The target is a PIN domain-containing protein, with this sequence: MSKAFIDTDVILDFMIARGPFAMDAARIFTLSEKKQISICTTGLVFSNAYYVLRKLGTHQKVMEKLSQLARLIDIIALSKASVLQALDSKFGDFEDALQHYAALSENVKTIVTRNVKDFRNSELAVLTPDQYLSSLK

The starting binder is a nanobody, numbered sequentially along its chain: DVQLQASGGGSVQAGGSLRLSCVASQNPDSFFWIGWYRQVPGSQRERVALIFLDGTKIAGSVEGRFTISRDNAKNSIYLQMNNLKPEDSAVYYCRAFLRTEYWGQGTQVTVSS

This is the structural model for those sequences.
């Protein structure tokens, strides 16, 4: 069963039903729950999601939604080795580098992102949510 | 498993109003999100209105005319549709996400000029 890394913006599109990929993101999470694919992300998403969602709801409600999210997707470690690799990288965005090296350390072959150009230096397959879904056929 | 039952569709003259209901098999607050989509024959389904956390999201094409609400005691959400136009004619679907996505059966809305 192939494993895909879902980056922060796709997970936020799912959680608040925003952007052009909200339908596709919900489908990806559905396929993962049905055990047809495996998906993962890092804990960085949870910090970002908390601050985005706090503009829309109370602390308690946001923590409940983040707990629901944690049950839907695997969370991979962000090790010291991945941090050091990200610091030595040529990525223009440090958060993207952290996610890339976390995915690489877990032998993940695919990154699913809203904008593939954010990962132009990645050796992994970099796909939008709709491209990823099409690749599963 | 989750069941969603939509009702309240019908025929109405332009400028009229309708209220759609969706009864869920569980409390609407338990879903990640829940709301309404619609489909015109030959087109993709489009989001009309959604409830998530303490907020709502309404499609721009119906903003100011449609509102979404919930009644947790009845496990229900509603779509109030005012000042209906012929372009609002579609099959309306209730949709929710818990651990997977769920779609209710559609209810037809027909707006005559």
């Amino acid at each position: 069963m192939s494993k895909a890394f879902i980056d922060t913006d796709v997970i936020l599109d799912f959680m608040i039903a925003r952007g052009p990929f909200a339908m596709d993101a919900a489908r990806i999470f559905t396929l993962s729950e049905k055990k047809q694919i495996s998906i993962c992300t890092t804990g960085l998403v949870f910090s970002n999601a908390y601050y985005v969602l706090r503009k829309l709801g109370t602390h308690q409600k946001v923590m409940e939604k983040l707990s629901q999210l944690a049950r839907l997707i695997d969370i991979i470690a962000l090790s010291k080795a991945s941090v050091l690799q990200a610091l030595d990288s040529k990525f223009g965005d440090f958060e993207d580098a952290l996610q890339h090296y976390a995915a690489l350390s877990e032998n993940v072959k695919t990154i699913v992102t809203r904008n593939v150009k954010d990962f132009r230096n990645s050796e992994l397959a970099v796909l939008t949510p709709d491209q990823y879904l099409s690749s599963l056929k | 498993d989750v069941q969603l039952q939509a009702s309240g569709g019908g025929s109405v003259q332009a400028g009229g109003s309708l209220r759609l209901s969706c009864v869920a098999s569980q409390n609407p607050d338990s879903f990640f999100w829940i709301g309404w989509y619609r489909q015109v024959p030959g087109s993709q389904r489009e989001r009309v209105a959604l409830i998530f956390l303490d907020g709502t999201k309404i499609a721009g094409s119906v903003e100011g005319r449609f509102t979404i609400s919930r009644d947790n005691a009845k496990n229900s959400i509603y779509l109030q549709m005012n000042n209906l136009k012929p372009e609002d004619s579609a099959v309306y679907y209730c949709r929710a996400f818990l651990r997977t996505e769920y779609w209710g059966q559609g209810t037809q809305v027909t707006v005559s000029s």

All the structures and binding effects described here come from a prediction model, not from laboratory measurements.

Our first trial is F32H/D54G. In the binder's CDR1, F32 rests against target F14, M15, K65, Q68, L69 and L72, while D54 in CDR2 only grazes the target. The variant is predicted to bind more weakly, so the starting design remains our parent. H32 no longer reaches target K65 or L69. A smaller, more polar ring probably suits this largely hydrophobic patch less well, though the glycine may contribute.

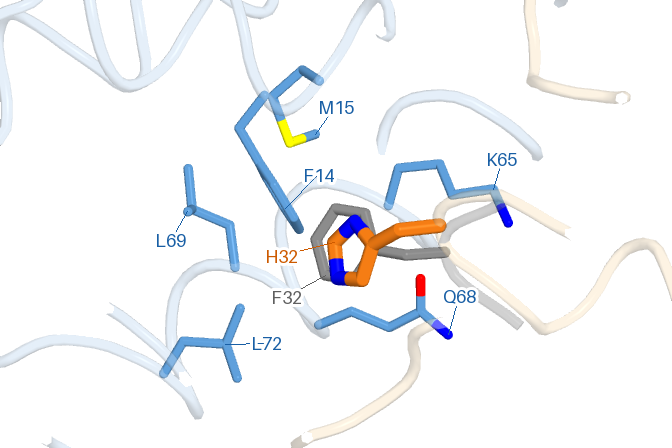
F32H beside target F14, M15, L69 and L72, with the old side chain gray, the new one orange and target residues blue. Throughout, dashed lines are the polar contacts of just the one model drawn; the text follows the consensus of the predictions, so the two can differ.

Next comes L98T/R99F, in CDR3. L98 brushes target L72; R99 lies against that leucine, forms a salt bridge with target E33 and hydrogen-bonds to the backbone of target R71. The pair is expected to reduce affinity, and is dropped. F99 finds hydrophobic partners in target F14, F29 and L69, but the salt bridge is gone, and binder F32 loses target L69 and L72. The new ring may simply compete with the existing one.

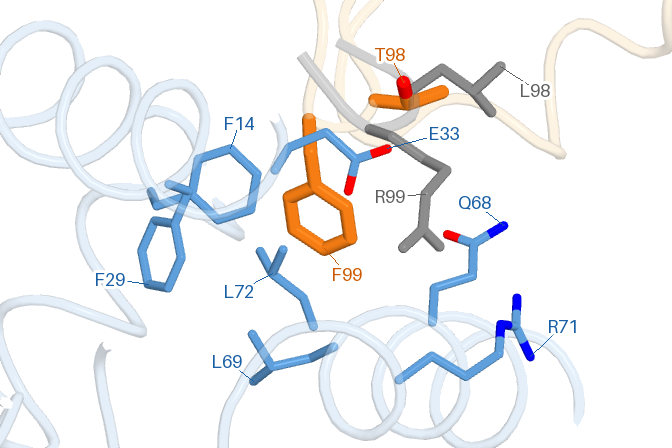
L98T/R99F with target F14, F29, E33 and L72.

Trial three, F31V/F52M/L98N/R99S, changes the same CDR3 residues along with F31, whose backbone hydrogen-bonds to target K65, and F52, which touches target I16 and L56. By the model, this design is far less likely to bind, and the parent stays. There is no reliable placement to inspect, so losing the salt bridge is only one possible cause.

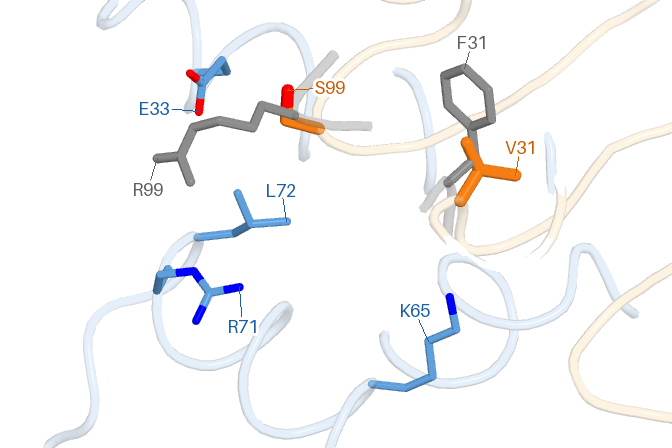
F31V/R99S with target E33, K65, R71 and L72.

Now take F31W alone, at that backbone contact with target K65. Predicted binding is essentially unchanged, and the parent keeps F31. Tryptophan makes the same hydrogen bond, presumably because a main-chain interaction can accommodate either ring.

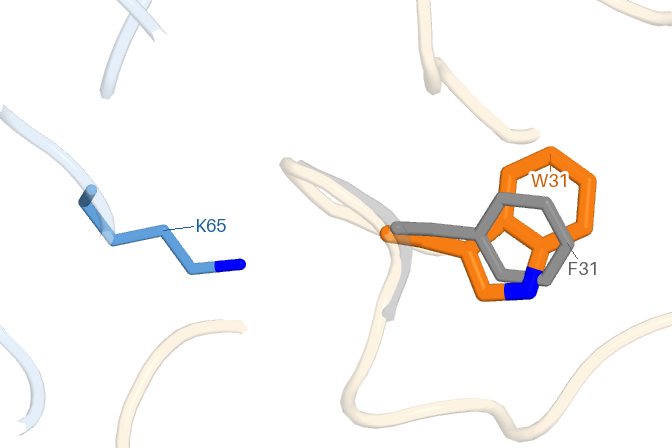
F31W beside target K65.

F32W/T100Y enlarges two side chains: F32, on the patch around target F14, and T100, which meets target T30, E33 and K34. Binding is predicted to be much weaker, and neither mutation is kept. Both new rings retain the old partners, although binder R99 loses target L72 and binder Y37 loses target M23. Extra bulk may disturb the neighbors, but the contacts hardly explain so large an effect.

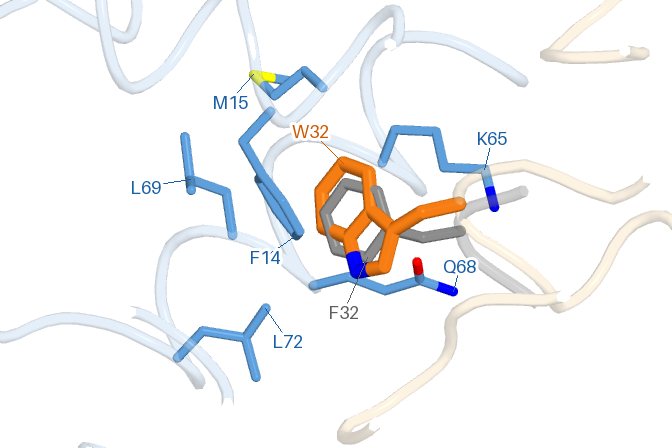
F32W among target F14, M15, K65, Q68, L69 and L72.

Trial six is F52V, at the CDR2 position facing target I16 and L56. This variant is predicted to bind more tightly and becomes the parent. Valine touches both of those residues, so the ring is unnecessary for reaching them. With a single mutation we can assign the credit, and a plausible reason is that a compact hydrophobic group fits more comfortably here.

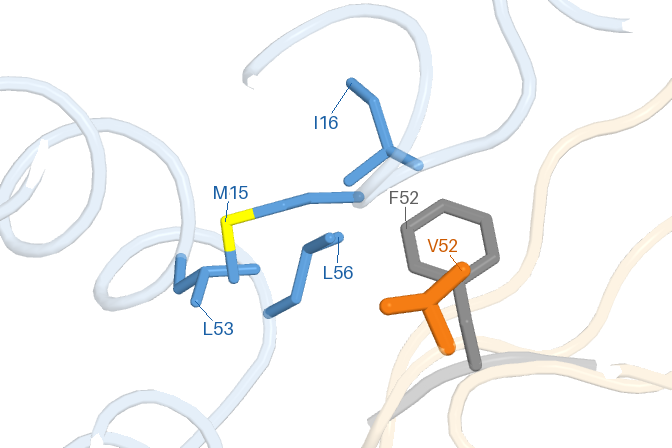
F52V with target M15, I16, L53 and L56.

On that background we have G55R/F97Y. G55 shares a backbone hydrogen bond with target L56, and F97 sits against target F14, A26 and F29. The combination is expected to enhance affinity, and both mutations are carried forward. Y97 still touches target F14 and A26, adding hydrogen bonds to target T30 and the backbone of A26. R55 lies along target L56 and bonds to the backbone of target K55, while binder K57 gains bonds to the backbone of target I16 and A17. These polar contacts probably help, though we cannot divide the credit.

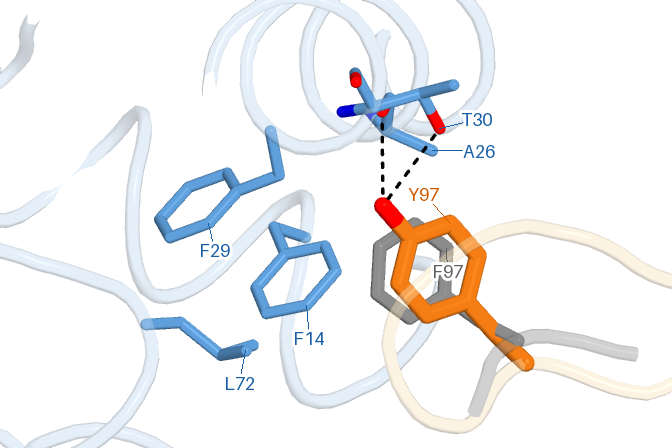
F97Y with target F14, A26, F29 and T30.

What about L53I? This binder leucine nestles among the target's own L53, L56, K61 and K65. Expected affinity stays about level, and the parent is retained. Isoleucine has the same partners, suggesting that either branching pattern fits.

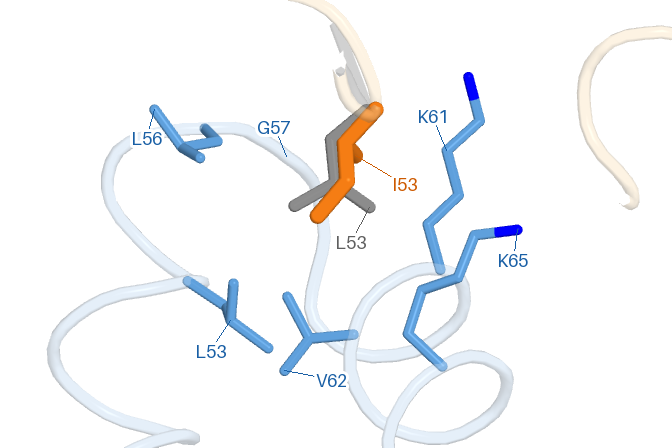
Binder L53I among target L53, L56, K61 and K65.

Trial nine is L50M/R55Y/Y97L/R99D. L50 skims target A17, R55 and Y97 make the hydrogen bonds we just met, and R99 pairs with target E33. The model makes this variant far less likely to bind, so it is set aside. M50 settles against target A17, but Y55 and L97 lack the hydrogen bonds, and D99 puts a negative charge beside target E33. Turning attraction into repulsion is a likely contributor.

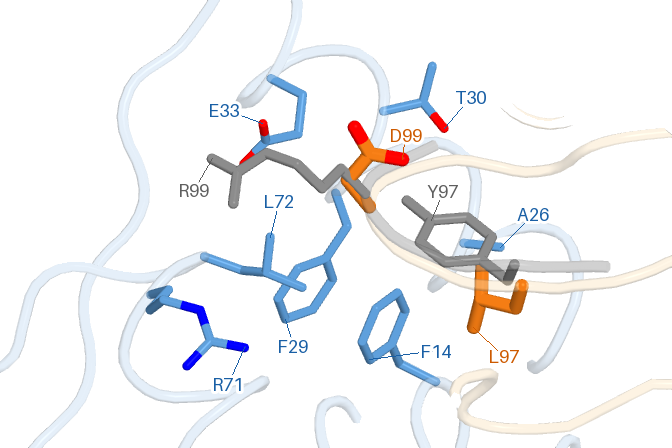
Y97L/R99D with target F14, A26, T30 and E33.

In L53R/Y97D, the binder changes its leucine near target L56 and K61 and its tyrosine on target F14, A26 and T30. A large reduction in affinity is expected, and the parent stands. The model cannot place this variant with confidence. Burying charges at these sites could be costly, but we have no contacts to check that against.

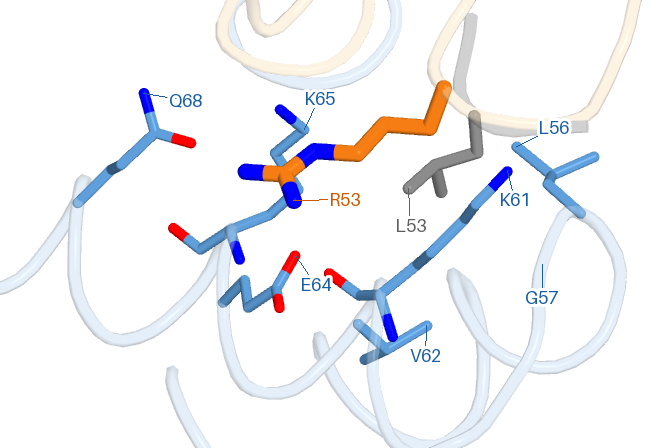
L53R, laid onto the parent's pose, with target L56, K61, V62 and K65.

E101D shortens an acidic CDR3 residue that has only a glancing contact with target T30. By the model, binding is about as likely as before, and the parent is unchanged. Aspartate is just as peripheral, which probably explains the indifference.

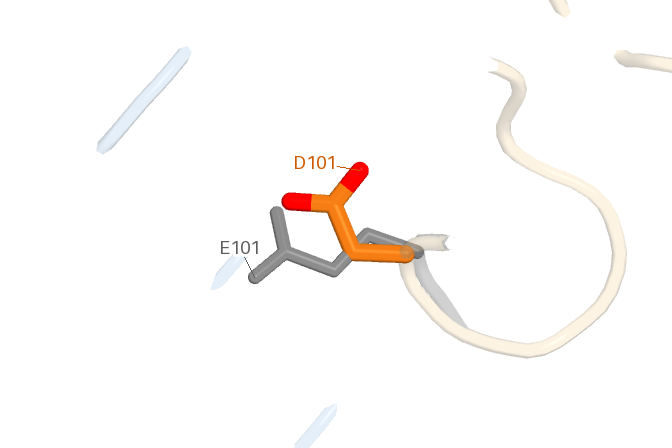
E101D, with no target residue close enough to be drawn.

Then we have R55V/T100G. R55 touches target L56 and bonds to the backbone of target K55, while T100 rests on target T30 and E33. This pair is predicted to bind more weakly and is not adopted. V55 keeps the leucine contact without the hydrogen bond, and G100, lacking a side chain, scarcely reaches the target. Either loss could matter.

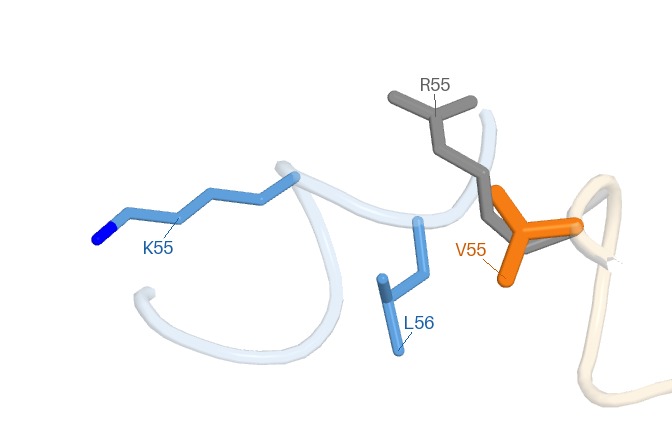
R55V beside target K55 and L56.

F31I/T100V alters that same threonine, together with the residue whose backbone bonds to target K65. Predicted affinity falls sharply, so we stay with the parent. I31 keeps its bond, and V100 touches target T30, E33 and K34. Elsewhere, however, binder Y97 loses its bonds to the backbone of target A26 and T30. Threonine's hydroxyl may help organize CDR3, though the isoleucine cannot be ruled out.

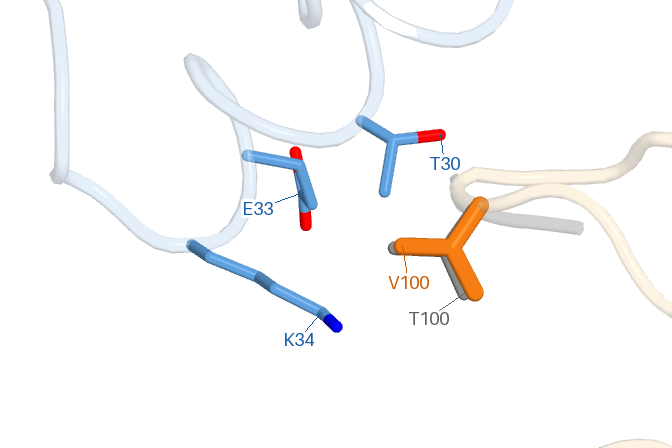
T100V with target T30, E33 and K34.

Trial fourteen is L53I/T56F/K57E/E101D. Binder L53 occupies its site by target L56 and K61, T56 has no consistent partner, K57 bonds to the backbone of target I16 and A17, and E101 grazes target T30. The variant is predicted to bind more tightly, and all four mutations enter the parent. I53 and D101 keep their contacts, while F56 and E57 make no stable ones. Binder W33 gains contact with target A26, as does binder V52 with target L56. Since L53I and E101D each changed little alone, the other two mutations or the combination may be responsible; the contacts offer no clear explanation.

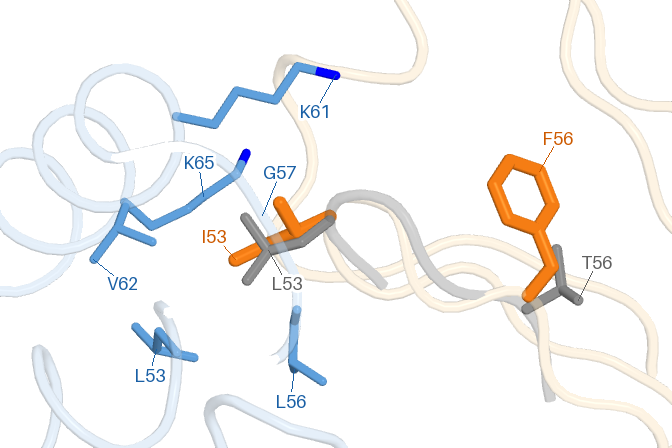
Binder L53I/T56F with target L53, L56, K61 and K65.

Now consider S30G/F31R/F32Y/D54N. The backbones of S30 and F31 bond to target Q68 and K65, and F32 covers the patch around target F14. In this parent, D54 has a salt bridge to target K61 and a backbone hydrogen bond with target L56. The mutations are expected to reduce affinity greatly, and none is kept. No dependable pose emerges. A hydroxyl in the hydrophobic patch and the missing negative charge are both possible causes.

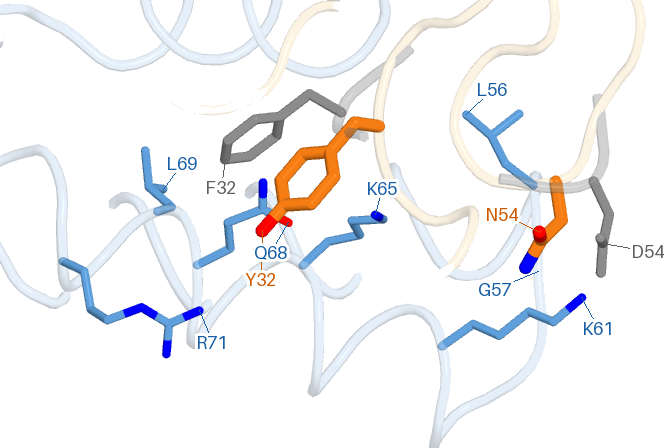
F32Y/D54N, laid onto the parent's pose, with target L56, K61, K65 and Q68.

V52F/D54L restores the ring facing target I16 and L56 and replaces the aspartate paired with target K61. Much weaker binding is predicted, and the parent holds. L54 touches target L53, L56 and K61, but the salt bridge and backbone bond disappear, and F52 reaches only target I16. Those losses probably add to the cost of undoing F52V.

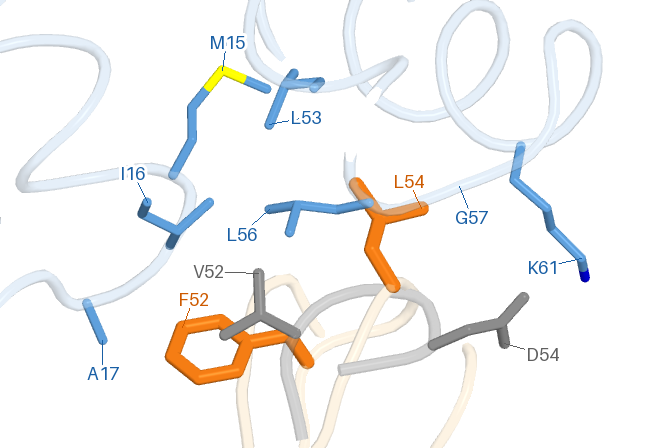
V52F/D54L with target I16, L53, L56 and K61.

The best design is therefore that of trial fourteen, F52V/L53I/G55R/T56F/K57E/F97Y/E101D, which is predicted to bind far more tightly than the start.

Its sequence is: DVQLQASGGGSVQAGGSLRLSCVASQNPDSFFWIGWYRQVPGSQRERVALIVIDRFEIAGSVEGRFTISRDNAKNSIYLQMNNLKPEDSAVYYCRAYLRTDYWGQGTQVTVSS

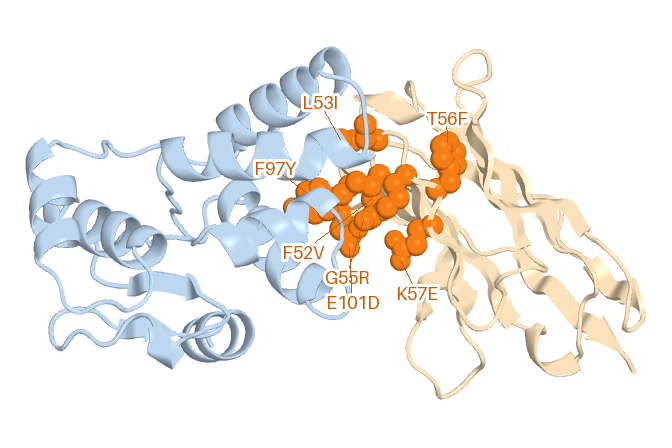
The whole final complex, with the target pale blue, the binder pale orange and side chains that differ from the start as orange spheres.

So what does this target want from a binder? The predictions favor well-fitted hydrophobic groups: phenylalanine at 32 against target F14, M15 and L72, a compact valine at 52 against target I16 and L56, and leucine or isoleucine at 53. Around these they favor specific polar partners, although that evidence comes from combined mutations: tyrosine at 97 bonding to target A26 and T30, arginine at 99 opposite target E33, aspartate at 54 opposite target K61, arginine at 55 reaching the target backbone, and threonine at 100. Binder positions 31 and 101 tolerate the conservative swaps tried alone. The predictions argue against placing charges at 53 and 97, making the ring at 32 larger or more polar, and trading either salt bridge for more hydrophobic contact.